Scientist: The target is a helix-turn-helix protein from Sphingomonadaceae: MVRYLSLDETVSETIRILAENCRRRRAALGLSQAELAERTGIAVSHTSNIENARANPTVEILDLLAGEFGCRTAALLMPMDDEPSG

The starting binder is this nanobody, numbered sequentially rather than by an antibody scheme: QVQLQESGGGLVQAGGSLRLSCTTSGFTFGVNVLSWFRQAPGEEREFVGAILVFDGDTDYADSVKGRFTISRDNAKNTFYLQMNSLKTEDTAVYYCAKIRSYSGLRKVSGVAYWGQGTQVTVSS

The two are predicted to dock like this:
């Protein structure tokens, strides 16, 4: 039996926070992932990977997202207060 | 189809106040970061201030802090620049601008779309 370190253990908590921020803020604006990608110029696949905590995006990508969301870039890296429904 | 249109410019005496408007249209899901810039004759465009709609944060150039305030109307299609305690050095064409990315909100190179501009003239 090959024992492996869980890949989930190596995923940054900050990456998970970013994913949650992006999902919630995009949904609050009523944007699809494709619409957000179009407005930011970020590939749709990269947008999807960010929201599923499968990407470690650059600061430039975070800046583009923050510019469309209307928040500080740093806010994307902080836990959001409200409890999500469902 | 996207448009930013400034209005409310004019002639005002030093020490006076003026409110500029920036009406946005054609932006799917609106404009969520809006910057104001100004350009005096013979000078480059310079940052005045910005509003980040989702978090409600504002950012101002040092030269206007405490005198200028940016806000948005309840209909969410018009932004305002309230200019108080105006000085002759505030004389400029004022532009509203939608920025492309957060880090570019203070920079001309960070602007995705410009308005046409409105003239503000402050007389002594």
């Amino acid at each position: 039996m090959v024992r492996y370190l869980s890949l989930d253990e190596t995923v940054s908590e900050t990456i998970r926070i970013l994913a949650e921020n992006c999902r919630r803020r995009r949904a609050a604006l009523g944007l699809s992932q494709a619409e957000l990608a179009e407005r930011t110029g970020i590939a749709v696949s990269h947008t999807s990977n960010i929201e599923n905590a499968r990407a470690n995006p650059t600061v430039e990508i975070l800046d583009l997202l923050a510019g469309e969301f209307g928040c500080r870039t740093a806010a994307l890296l902080m836990p959001m207060d409200d409890e999500p429904s469902g | 189809q996207v448009q930013l249109q400034e209005s409310g410019g004019g002639l005002v005496q030093a020490g006076g106040s003026l409110r500029l408007s920036c009406t946005t249209s054609g932006f799917t899901f609106g404009v969520n970061v809006l910057s104001w810039f100004r350009q005096a004759p013979g000078e480059e465009r310079e940052f005045v201030g910005a509003i980040l709609v989702f978090d409600g944060d504002t950012d101002y150039a040092d030269s206007v802090k405490g005198r200028f305030t940016i806000s948005r109307d309840n209909a969410k299609n018009t932004f305002y620049l309230q200019m108080n305690s105006l000085k002759t050095e505030d004389t400029a064409v004022y532009y509203c601008a939608k920025i492309r990315s957060y880090s570019g909100l203070r920079k001309v190179s960070g602007v995705a779309y410009w308005g046409q501009g409105t003239q503000v003239t402050v007389s002594s």

What does the site look like?

Colleague: It spans the target's R25 to L31, R39, and D63 to T73, where G70, C71 and R72 form a loop between helices. All structures and outcomes here are computed, so real binding may differ. The starting nanobody has no reliably predicted pose. Each design is compared with its parent, the best one so far.

Scientist: Suppose I claim that V33M, in CDR1, makes a better binder. Do you agree?

Colleague: Yes, it is predicted to bind far better, and becomes the parent. The nanobody now has a defined pose, with M33 against the target's G67 and G70. Glycines leave backbone exposed, and the longer methionine plausibly covers a surface valine cannot reach.

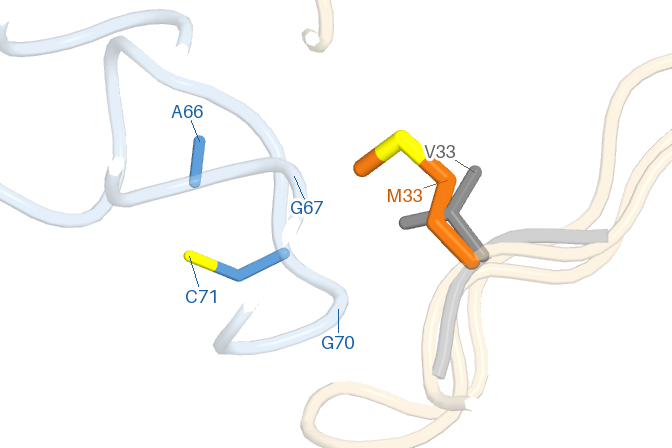
V33M near target A66, G67, G70 and C71, with the old side chain gray, the new one orange and target residues blue. These views use one predicted model apiece and draw its polar contacts as dashes; the description keeps to bonds found in a majority of the models.

Scientist: Would D57R, in CDR2, hurt binding?

Colleague: Yes, it's predicted to hurt badly. D57 forms a salt bridge with the target's R72. Arginine would set two positive charges together, which may be why no convincing pose remains.

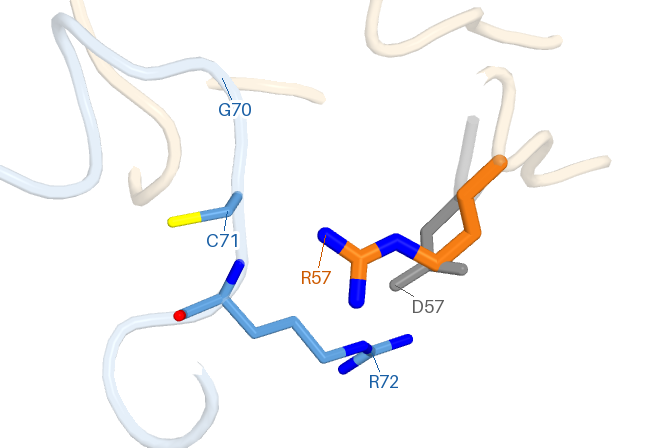
D57R near target G70, C71 and R72.

Scientist: What happens to affinity with F54Y/R100I, in CDR2 and CDR3?

Colleague: Predicted affinity falls. Tyrosine keeps phenylalanine's contacts with target R25, A28 and G70, but isoleucine only grazes target L64, where R100 packs. Binder G30 also loses its backbone hydrogen bond to target R39. That suggests R100I is responsible, though neither mutation is tested alone.

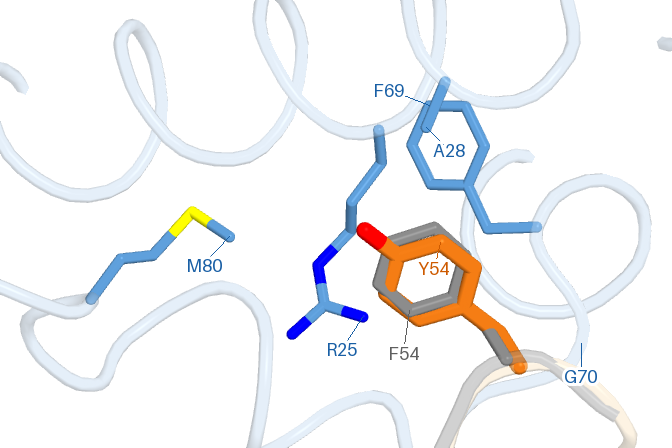
F54Y near target R25, A28 and G70.

Scientist: Does F29N/F54W/K107Y bind more tightly or more loosely than the parent?

Colleague: More tightly, by prediction, and all three mutations carry forward. In CDR1, position 29 trades packing on target L31 and E35 for packing and a backbone hydrogen bond at target L29. The larger W54 adds target C71, while position 107, in CDR3, makes no lasting contact either way. Binder D55 swaps a salt bridge with target R25 for a hydrogen bond to R72's backbone, and binder Y102 and S103 stop packing on target D63. No single mutation can take the credit.

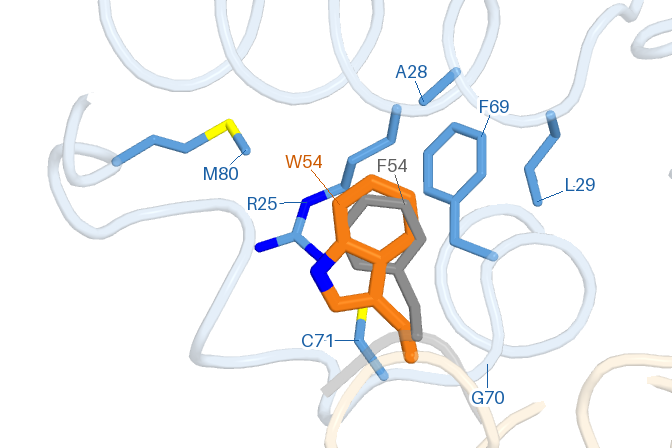
F54W near target R25, A28, G70 and C71.

Scientist: Would you anticipate weaker binding from L105F, in CDR3?

Colleague: No, comparable binding is expected, so the parent stays. Neither side chain holds a contact with the target, and new packing of binder N32 on target F69 brings no evident benefit.

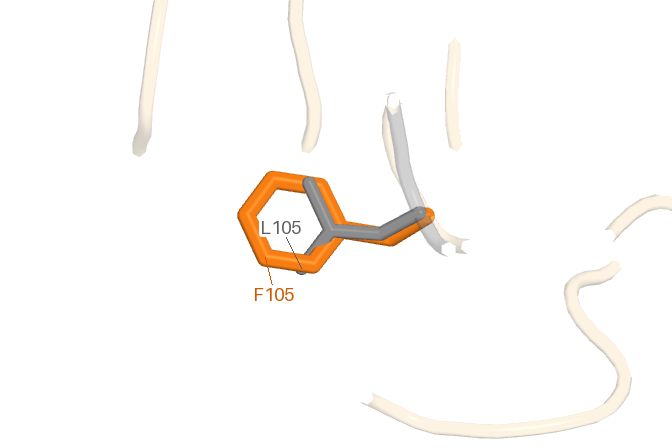
L105F, with no target residue close enough to draw.

Scientist: Would V53L/W54V, in CDR2, bind less well than the parent?

Colleague: Yes, far less well in the prediction. Valine at 54 keeps the backbone hydrogen bond to target G70 but loses tryptophan's packing on R25, A28, G70 and C71. Position 53 loses its own backbone bond to that glycine. Both losses probably loosen CDR2's hold.

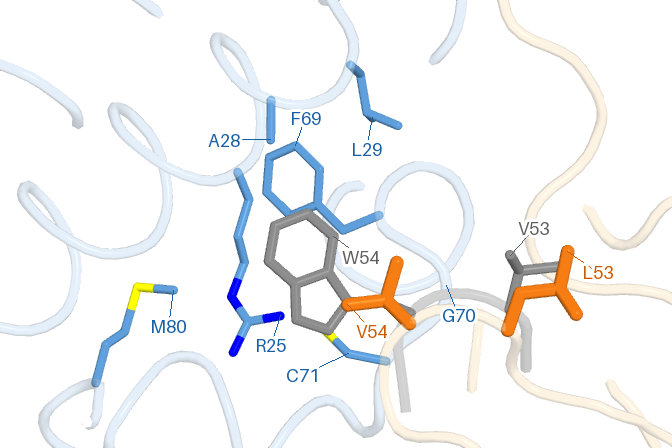
V53L/W54V near target R25, A28, G70 and C71.

Scientist: My next claim is that N32T/D55A/R100K, one mutation per CDR, improves binding. Agree or disagree?

Colleague: Disagree; modelled binding is far worse. T32 keeps the hydrogen bond to target E68's backbone and adds packing on F69. However, A55 gives up aspartate's contacts with target C71 and R72, K100 only brushes target L64, and binder G30 loses its bond to target R39. The losses seem to outweigh the gain.

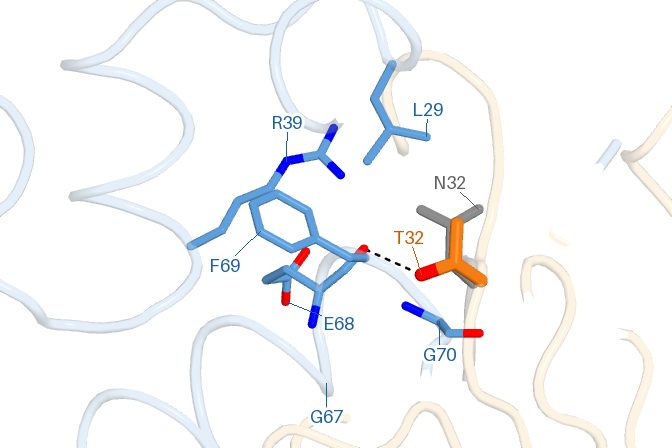
N32T near target E68 and F69.

Scientist: Would Y102F, in CDR3, hurt?

Colleague: No, no real effect is predicted, and the parent is kept. Either residue packs on target R72 and bonds backbone to backbone with D63, so the hydroxyl looks dispensable.

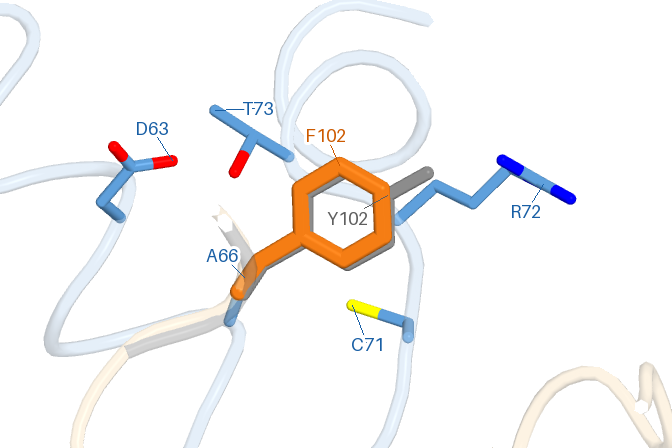
Y102F near target D63, R72 and T73.

Scientist: What does N29R do to affinity?

Colleague: Computed affinity holds steady, so N29 stays. Arginine moves the packing and hydrogen bond from target L29 to the target's G30, also reaching L31, while binder D55 loses its contacts with target C71 and R72. It may be an even trade.

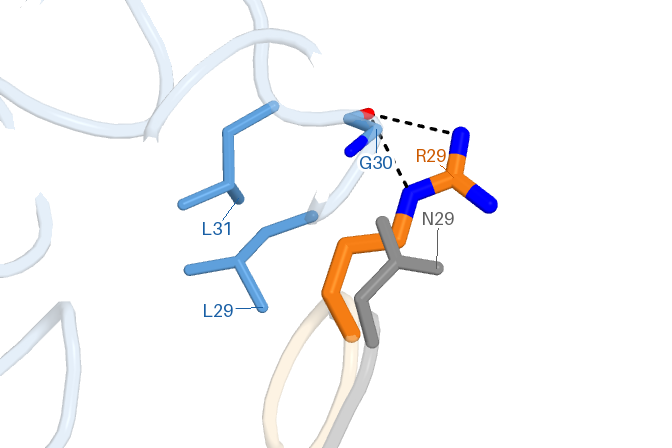
N29R near target L29, G30 and L31.

Scientist: Is G30E/W54L/D55Y a tighter or looser binder?

Colleague: Neither; it is predicted to bind about as well, and isn't adopted. In CDR1, E30 makes a salt bridge with target R39 in place of a backbone bond. L54 still packs on target R25 and C71, but not A28 or G70. Y55 loses aspartate's hydrogen bonds and lies against target C71 and A75. Binder T28 and S103 lose hydrogen bonds too, so gains and losses may cancel.

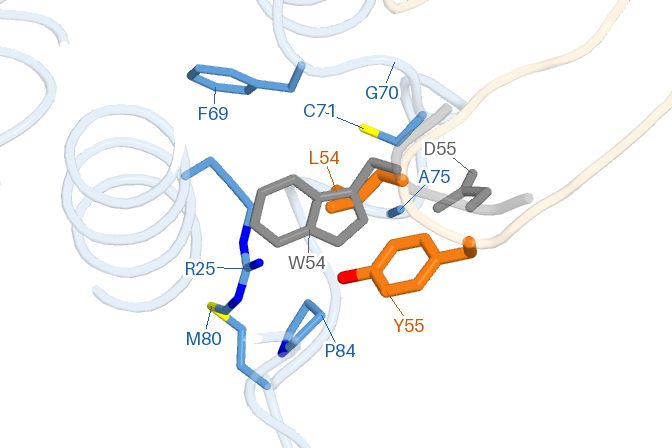
W54L/D55Y near target R25, G70, C71 and A75.

Scientist: Should we expect weaker binding from N29I/M33G?

Colleague: Yes, much weaker binding is expected. I29 packs on target L29 and L31 but cannot make asparagine's hydrogen bond. Glycine at 33 has no side chain to cover target G67 and G70. Given the effect of V33M alone, losing methionine is the likelier cause.

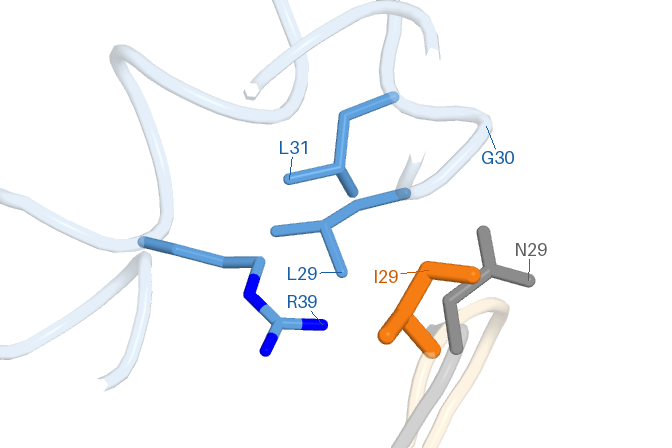
N29I near target L29, G30 and L31.

Scientist: Would D55P/K98N bind less well?

Colleague: Yes, far less well, according to the prediction. In the parent, D55 touches the target's G70 to R72 loop, and K98, in CDR3, forms a salt bridge with target E68. Neither replacement keeps a stable contact, and two backbone bonds to target R39 disappear. Proline lacks an amide hydrogen and asparagine lacks a charge; either could matter.

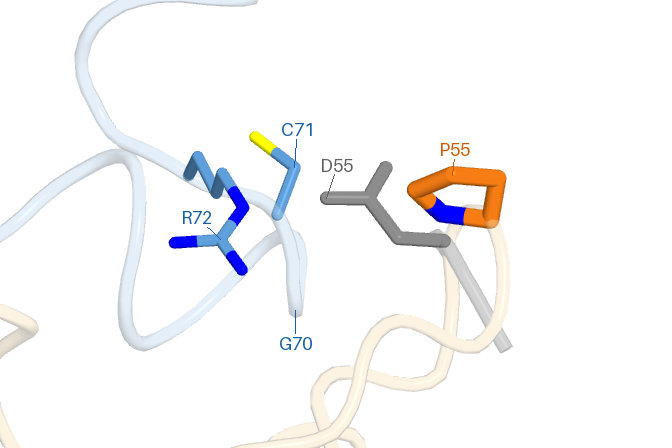
D55P near target G70, C71 and R72.

Scientist: Say I claim N32E/D55P/K98H beats the parent. Do you agree?

Colleague: No, it is predicted to be far worse. There is no trustworthy pose, so contacts can't explain it. In the parent, N32 and K98 both engage target E68, and adding an acid while removing lysine could cause repulsion there, besides any cost of proline.

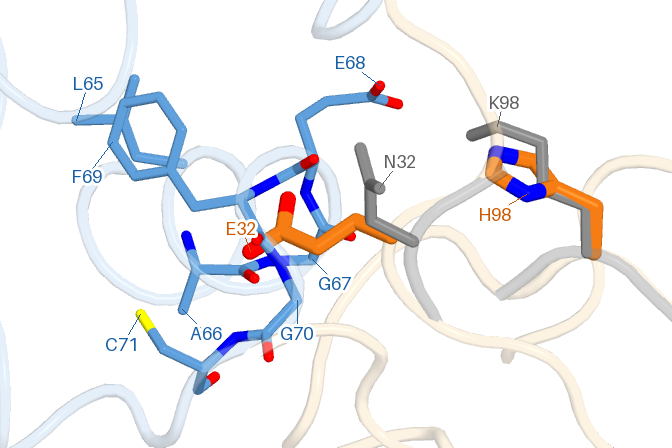
N32E/K98H laid onto the parent's pose, near target G67, E68 and F69.

Scientist: Would D55L/K98Y hurt binding?

Colleague: Yes, it's predicted to hurt greatly. Y98 offers target E68 a hydrogen bond instead of a salt bridge, L55 loses hold of the target loop, and binder M33 slips off target G70. K98 does sit near the like-charged target R39, but any relief from removing it appears insufficient.

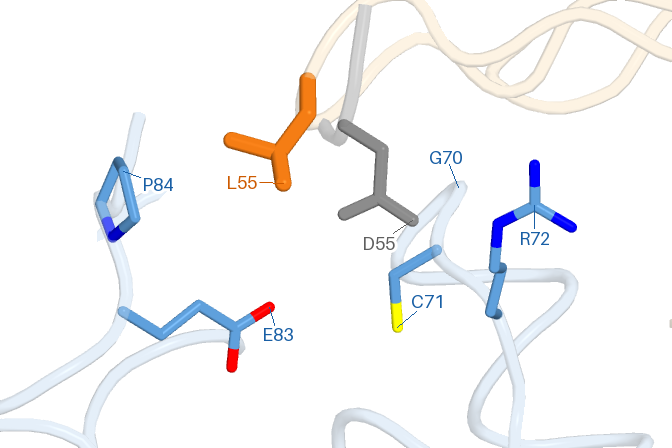
D55L near target G70, C71 and R72.

Scientist: How does affinity respond to F27Y/S101N, in CDR1 and CDR3?

Colleague: Predicted affinity rises, and this becomes the parent. Y27 packs on target R39, which phenylalanine hardly reaches; aromatic rings suit arginine's flat, charged end. N101 packs on target D63 and L64 as serine does. Binder T28 and G30 lose their backbone bonds to R39, but binder K98 is no longer close to that charge. The changes around R39 may explain the gain, though the mutations aren't separated.

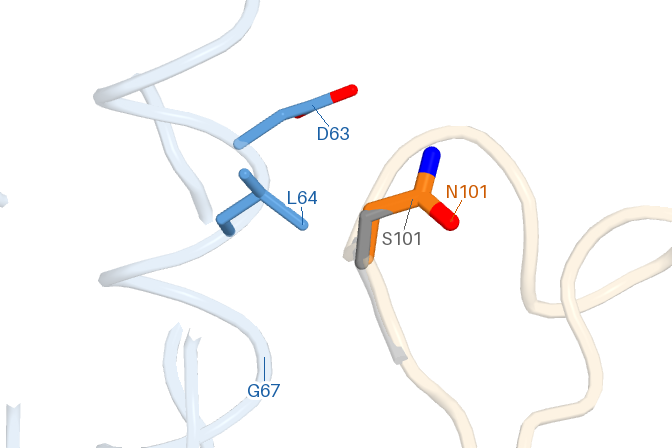
S101N near target D63, L64 and G67.

Scientist: Does Y27F/L52Q/Y102W bind more tightly or more loosely?

Colleague: Far more loosely, by prediction, with no dependable pose. In the parent, Y27 rests on target R39, CDR2's L52 on target G70, C71 and R72, and Y102 on target R72 and T73. Polar glutamine or bulky tryptophan might disrupt that packing, but the cause is unresolved.

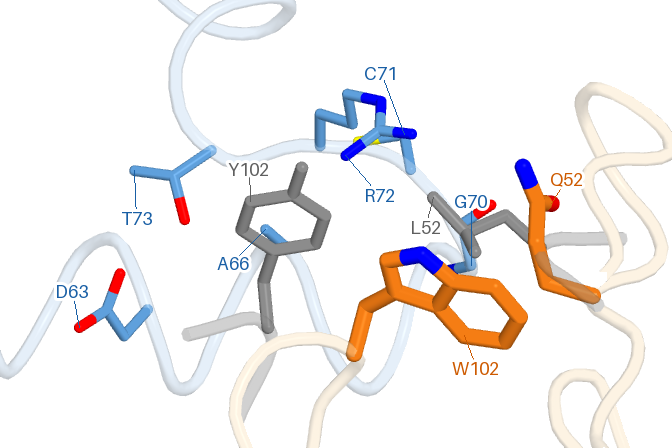
L52Q/Y102W near target D63, G70, C71, R72 and T73.

Scientist: Which design is best overall?

Colleague: F27Y/F29N/V33M/F54W/S101N/K107Y, which has a confidently modelled interface and is predicted to bind far better than the start: QVQLQESGGGLVQAGGSLRLSCTTSGYTNGVNMLSWFRQAPGEEREFVGAILVWDGDTDYADSVKGRFTISRDNAKNTFYLQMNSLKTEDTAVYYCAKIRNYSGLRYVSGVAYWGQGTQVTVSS

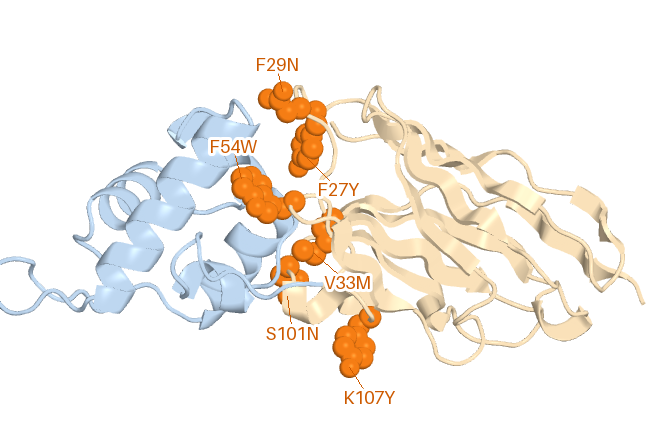
The final complex, with the target pale blue, the binder pale orange and side chains that differ from the start as orange spheres.

Scientist: So what does this target want from a binder?

Colleague: The predictions favor hydrophobic cover around the target's G67, G70 and C71: methionine at binder position 33, leucine at 52 and a large side chain at 54, with CDR2's backbone bonded to G70. They also favor matched charges, with binder D57 facing target R72 and binder K98 facing target E68. On the flanks, they favor binder Y27 on target R39, and R100 through S103 along target D63 and L64. M33 and D57 have the clearest support, since the rest comes from contacts and combined mutations.

Binder positions 29, 102 and 105 tolerate some change. The predictions argue against a positive charge at 57 and, less directly, against small residues at 33 or 54, a polar one at 52, or replacing R100, or D55 and K98 together.